Nanobody mutations at the interface with a clostridial L7Ae-like protein

The starting design is a 119-residue nanobody that sets all three CDR loops against the 50S ribosomal protein L7Ae-like protein from Clostridia, covering parts of two helices and the adjoining loops. All structures and binding effects described here come from computation, and none has been measured.

Target sequence: MLFYNSLQRRVLMKLEELAKVQITVGTKSLMRRLNADEVQEVFLADDADLYLKQKVTTLCDERNVPVNKVRSMQELGQACGVKVDTAAVGVLK

Starting nanobody: EVQLLESGGGLVQPGGSLRLSCAASGRTFNIVAMAWFRQAPGKERELVSEIYAIGTINYADSVKGRFTISRDNSKNTLYLQMNSLKPEDTAVYYCNAERRSGSGLEDYWGQGTLVTVSS

The predicted pose of the binder on its target:
Amino acid sequence: MLFYNSLQRRVLMKLEELAKVQITVGTKSLMRRLNADEVQEVFLADDADLYLKQKVTTLCDERNVPVNKVRSMQELGQACGVKVDTAAVGVLK
Amino acid sequence: EVQLLESGGGLVQPGGSLRLSCAASGRTFNIVAMAWFRQAPGKERELVSEIYAIGTINYADSVKGRFTISRDNSKNTLYLQMNSLKPEDTAVYYCNAERRSGSGLEDYWGQGTLVTVSS
Repeated sequence: MLFYNSLQRRVLMKLEELAKVQITVGTKSLMRRLNADEVQEVFLADDADLYLKQKVTTLCDERNVPVNKVRSMQELGQACGVKVDTAAVGVLK
Repeated sequence: EVQLLESGGGLVQPGGSLRLSCAASGRTFNIVAMAWFRQAPGKERELVSEIYAIGTINYADSVKGRFTISRDNSKNTLYLQMNSLKPEDTAVYYCNAERRSGSGLEDYWGQGTLVTVSS
């Protein structure tokens, strides 16, 4: 079951690959770019605010954008090269 | 801007060891990845090893088990411990850093340090 579902999704990027791509950081910018069809994948921290996570996930589902979950905001911020805890990141097309 | 300064190159016999260092200075807080590349005479520059800010490490197949990359964040210094050196490892070794700048990335290179492995 789980393996079959994985084969039907687009290949998710590894977290370290954020070091090699263009990104947008922050929920407001991310939501705008998702609505503009400019986002190919979203990274979302599991320890982010629940309302924020639901909002991002809902829009990604509507737009068929894969969501890659990351254990913590600290880890996501570090992967992006920013000095602050980061709830959500969009990989730009 | 970021400046990268390599050191530790030299002449060594096959089977010997060297430790390369790369000191990073400038705007280093946004570095997302650092790497060692090498270029042998007449060949293209190739990736040897890389280390990401999140700790992930990769090695070229030709150096796995012999080379070890590490980073001391308190000193902003990247290292490459090279053991069991072979003549094929002879090259100029370059330090590379990727820095986050807005949505994009900036690529920085050192000037290189020569490693010669010869009898």

Residues are numbered sequentially along each chain, not by an antibody scheme, and belong to the nanobody unless labelled as the target's. In CDR1, F29 rests on target K83, V32 touches target A19, and N30 hydrogen-bonds to the backbone of target G81. In CDR2, E50 forms a salt bridge with target K20, while Y52, I54 and T56 gather around target E16. In CDR3, R100 and S103 hydrogen-bond to the target's backbone, and L105 lies over target A19 and K20. Each variant is made from the template, the best design so far.

N30L+A53Q likely disfavors complex formation, according to the prediction. Leucine cannot make the side-chain hydrogen bond that asparagine can offer target G81, and glutamine adds bulk where A53 only grazes target Q78. The variant cannot be placed reliably on the target, and either mutation could be responsible. The starting design remains the template.

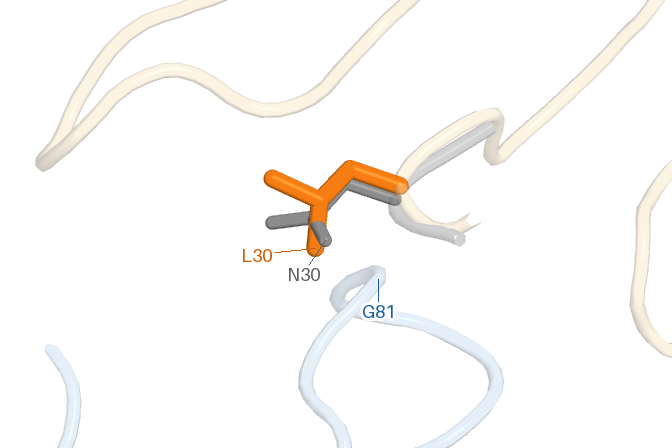
N30L beside target G81, with the old side chain in gray, the new one in orange and the target in blue. Each close-up shows one of several predicted models, with close polar atoms joined by dashes; the text goes by what most predictions agree on, which may be fewer bonds.

Basically, A33P+Y52R pushes predicted binding downward. Y52 lies across target E16, A19 and K20 and hydrogen-bonds to that lysine, whereas A33 just brushes target A19. Arginine may bring an unwelcome positive charge near the lysine, and proline may strain the nanobody's backbone, but no dependable structure emerges to check either idea. Both are dropped.

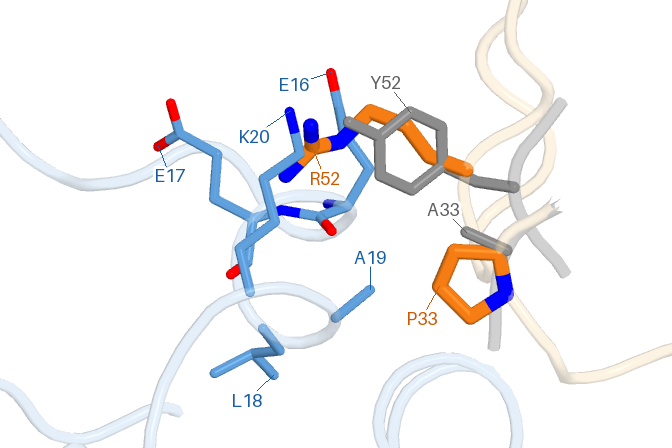
A33P+Y52R laid onto the template's pose, with target residues E16 through K20.

Per the model, I54F probably impairs recognition of the target. I54 fits between target L15 and E16 on one helix and target Q78 and A79 on the other. The variant's position is uncertain, but this is a lone mutation, which suggests that a rigid, larger ring suits the space less well than a branched aliphatic chain. I54 stays.

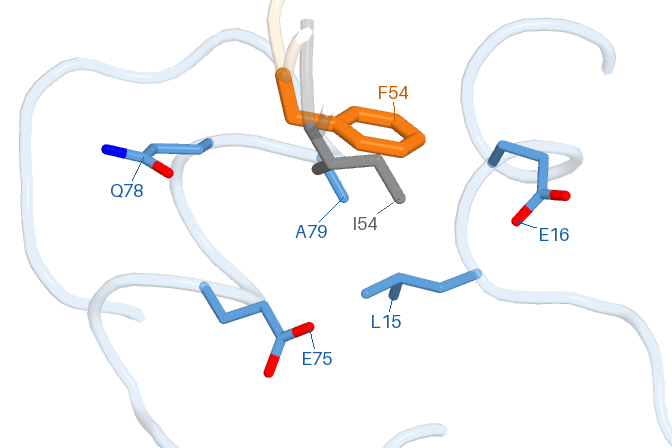
I54F among target L15, E16, E75, Q78 and A79.

Provided F29Y+R100S is present, the binder's hold on the target is expected to loosen. R100 hydrogen-bonds to the backbone of target L18, V21 and C80 and leans against target I23. Serine is too short to span those sites, while tyrosine adds a hydroxyl to the ring on target K83. Losing the arginine seems the likelier cause, though the pair yields no trustworthy pose. Neither is kept.

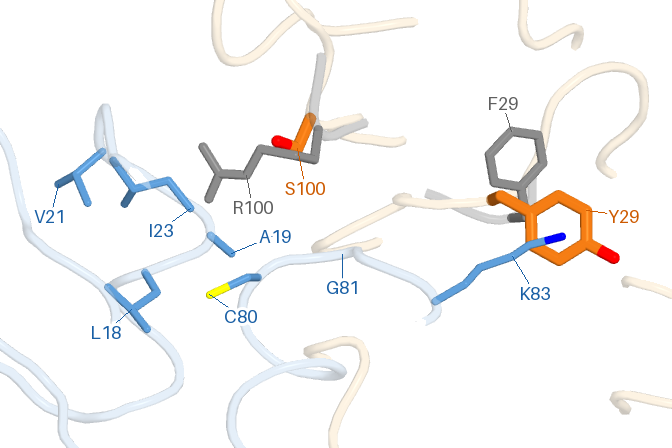
F29Y+R100S superimposed on the template's pose, near target L18, V21, I23, C80 and K83.

F29Y+Y52L is modelled as probably a worse binder. Leucine replaces the broad aromatic face that covers target E16, A19 and K20, and position 29 again gains a hydroxyl near target K83. The new contacts cannot be assigned with confidence. Since F29Y also appears in the previous variant, it may carry a cost of its own. The template is unchanged.

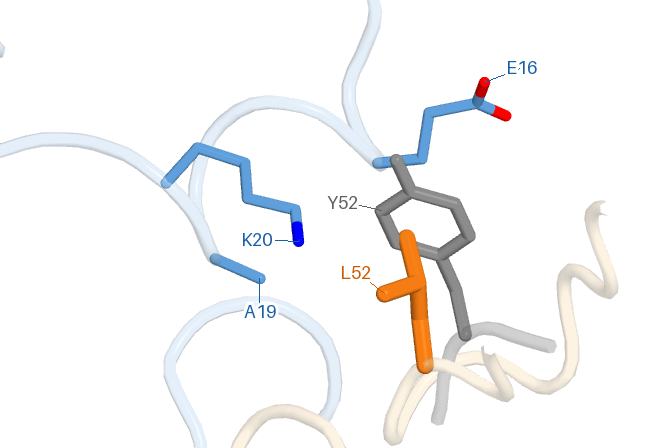
Y52L next to target E16, A19 and K20.

Introducing T56H+R100L is predicted to lower binding to the target. Histidine puts a bulkier ring where T56 meets target E16. Leucine could preserve some nonpolar contact at position 100, but its side chain has no hydrogen-bond donors for the target's backbone. No clear binding arrangement results, and the pair is set aside.

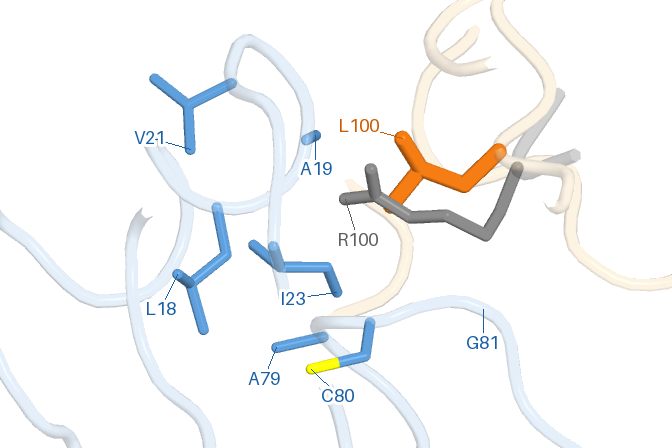
R100L overlaid on the template's pose, with target L18, V21, I23 and C80.

A53G+L105M likely disfavors formation of the modelled complex. Glycine removes the methyl group near target Q78 and may make CDR2 more flexible. Methionine swaps the branched leucine over target A19 and K20 for a more mobile chain. Added flexibility is only a guess at the cause, as the variant has no well-defined pose. Neither mutation carries forward.

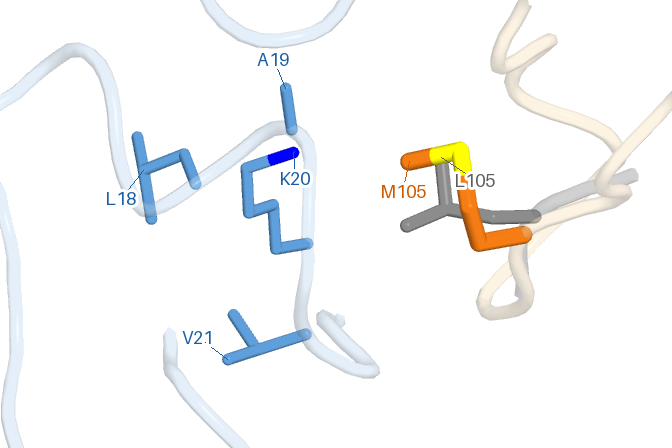
L105M alongside target L18, A19, K20 and V21.

Basically, Y52F pushes computed binding upward. Phenylalanine keeps the packing against target E16, A19 and K20 and gives up the hydrogen bond to the lysine. The contacts alone do not explain the gain; perhaps the hydroxyl costs more to strip of water than its bond repays. Together with the arginine and leucine variants, this suggests that the ring is the useful part. The Y52F variant becomes the template.

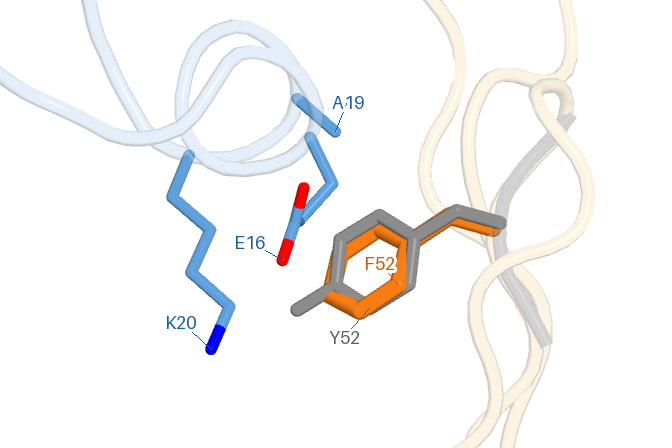
Y52F against target E16, A19 and K20.

Per the model, E98D+R100I probably impairs recognition of the target, and by a wide margin. E98 only skims target A19, and aspartate keeps its charge on a shorter chain. Isoleucine cannot reproduce the bonds from R100 to target L18, V21 and C80. Like the earlier variants lacking R100, this one has no reliable placement, which points to the arginine without isolating it. The pair is discarded.

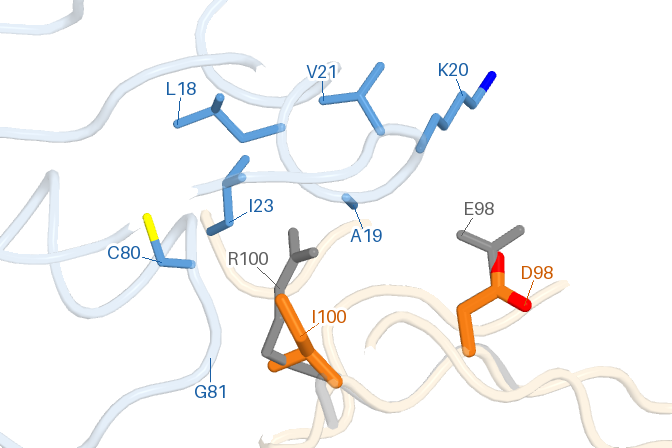
E98D+R100I laid onto the template's pose, near target L18, A19, V21 and C80.

Provided F29S+E98R is present, the binder's hold on the target is predicted to tighten greatly. Where glutamate hardly reached target A19, R98 hydrogen-bonds to its backbone, a natural role for a long side chain tipped with donors. S29 trades the ring's packing on target K83 for a light touch on target G81 and K83. The new bond is a plausible source of the gain, but neither mutation is tested alone. Both enter the template.

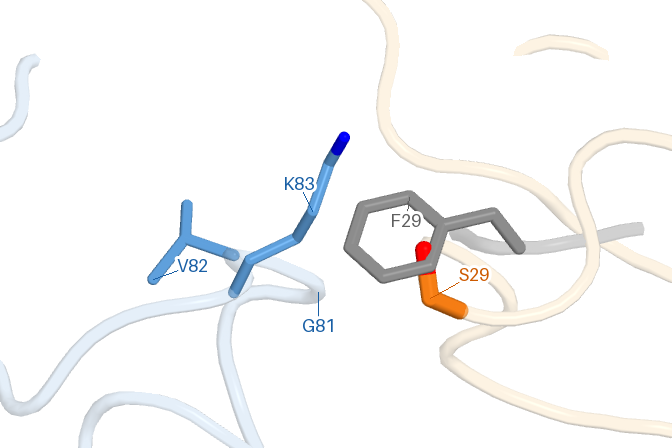
F29S beside target G81, V82 and K83.

A33L+T56V comes out of the calculation as probably a better binder. L33 makes glancing contact with target K20 as well as A19. V56 sits against target E16 much as threonine did, with a methyl in place of the hydroxyl. The contacts change little, although more nonpolar surface may suit the carbon stretches of these charged target side chains. Both mutations carry forward.

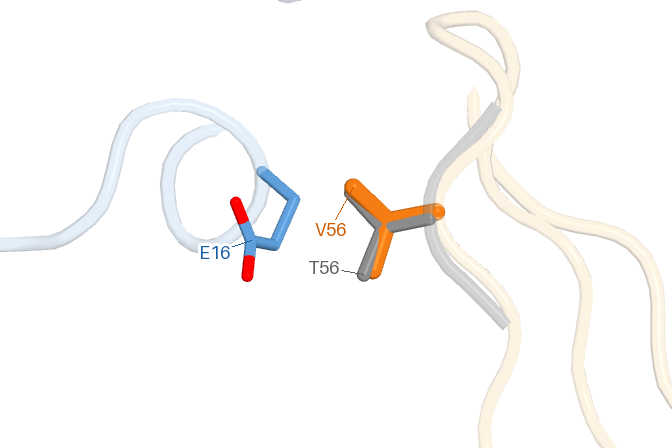
T56V next to target E16.

Introducing N58R+S103T is expected to leave binding to the target about where it is. N58 has no lasting contact, whereas R58 packs against target E16 and forms salt bridges with target E16 and E17. It also comes close to target K14 and K20, whose like charges may cancel the benefit. T103 keeps the backbone-to-backbone bond with target I23 and adds packing on target I23 and L92. The template stays as it is.

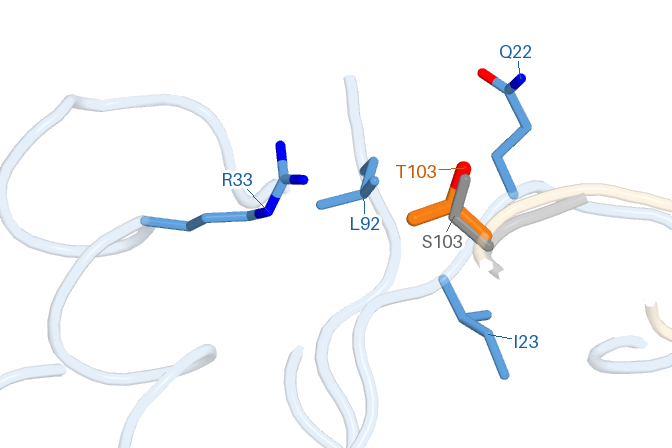
S103T with target Q22, I23, R33 and L92.

I31L+S103T likely leaves complex formation about the same in the model. Position 31 makes no steady contact with either side chain. T103 again adds contact with target I23 and L92 to no evident advantage, and its main-chain hydrogen bond is one that serine already makes. Neither mutation is adopted.

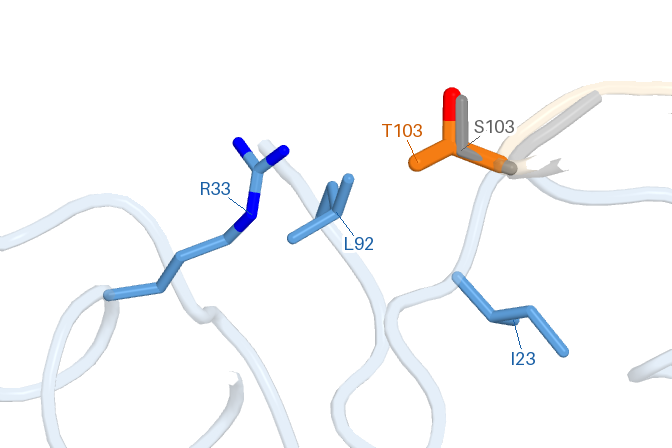
S103T near target I23, R33 and L92.

Basically, L33Y+R98W pushes predicted binding sharply downward. Both new rings settle against target K20, and the bond from position 98 to the backbone of target A19 disappears. Elsewhere, S29 loses the packing it has in the current template on target K83, N30 loses its bond to target G81, and F52 no longer packs against target A19. The added bulk may be shifting the nanobody out of its seat. L33 and R98 stay.

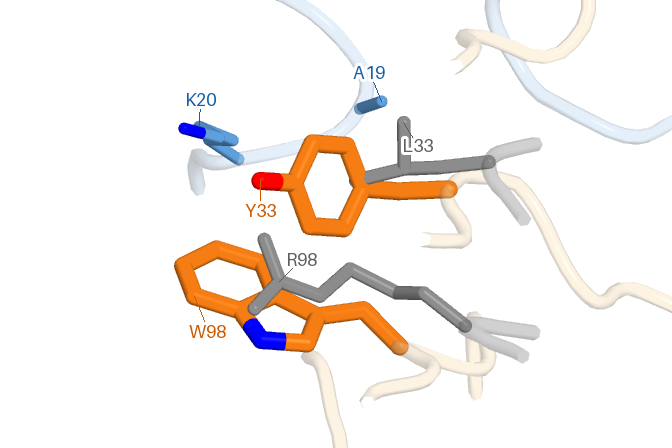
L33Y+R98W beside target A19 and K20.

Per the model, S29P+L105R probably impairs recognition of the target severely. L105 covers target A19, K20 and V21 in the template, but arginine only grazes target A19 and Q22, and P29 scarcely reaches target K83. N30 exchanges its hydrogen bond to target G81 for simple packing, while R100 loses its bond to target C80 and its packing on target G81. Either a constrained CDR1 or a charge in place of leucine could unsettle these neighbours. Both are dropped.

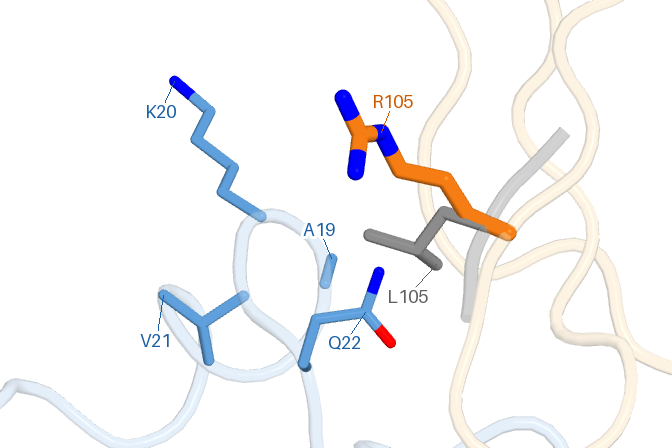
L105R with target A19, K20, V21 and Q22.

Provided S101A+S103T is present, the binder's predicted hold on the target stays much the same. Position 101 has no persistent contact as serine or alanine, and T103 repeats its backbone bond to target I23 and its packing on target I23 and L92. Similar results with three different partners suggest that S103T is close to neutral. The template is retained.

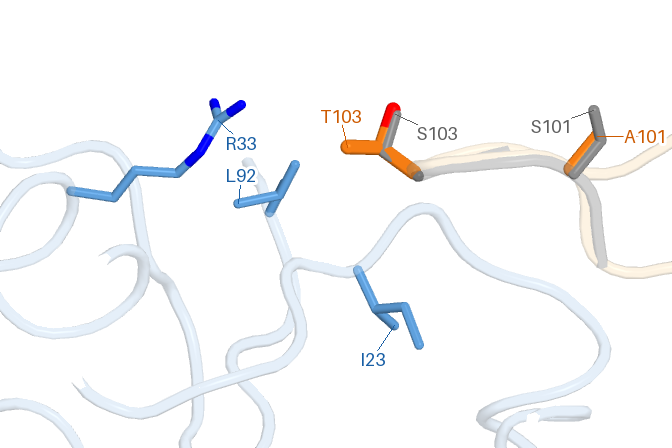
S101A+S103T with target I23, R33 and L92.

The best design overall carries F29S+A33L+Y52F+T56V+E98R. It is predicted to bind far better than the starting design, and its interface is modelled with confidence.

Final nanobody: EVQLLESGGGLVQPGGSLRLSCAASGRTSNIVLMAWFRQAPGKERELVSEIFAIGVINYADSVKGRFTISRDNSKNTLYLQMNSLKPEDTAVYYCNARRRSGSGLEDYWGQGTLVTVSS

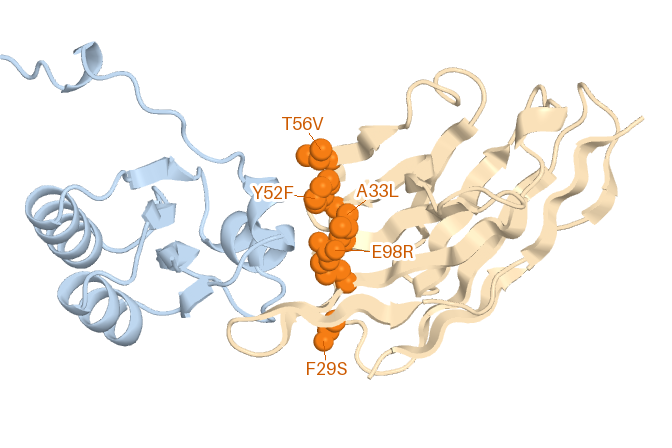
The whole final complex, with the target in pale blue, the nanobody in pale orange and the side chains that differ from the start as orange spheres.

The predictions favor a binder that hydrogen-bonds to this target's exposed backbone. R100 reaches target L18, V21 and C80, R98 reaches target A19, and N30 reaches target G81. Position 103 pairs with target I23 through its main chain and accepts serine or threonine. Around these bonds, the favored side chains are nonpolar and closely fitted: phenylalanine at 52, isoleucine at 54 between the helices, leucine at 105, and leucine at 33 together with valine at 56. A small serine serves at 29, at least alongside R98. V32 and the salt bridge from E50 to target K20 persist, though neither is varied.

The predictions argue against replacing R100 with a shorter, uncharged residue and against a phenyl ring at 54. On the evidence of paired mutations, they also discourage large aromatics at 33 and 98, arginine at 52 or 105, and proline at 29 or 33. Extra contacts at 58 and 103 bring no clear predicted gain, so preserving the backbone hydrogen bonds and the packing around them comes first.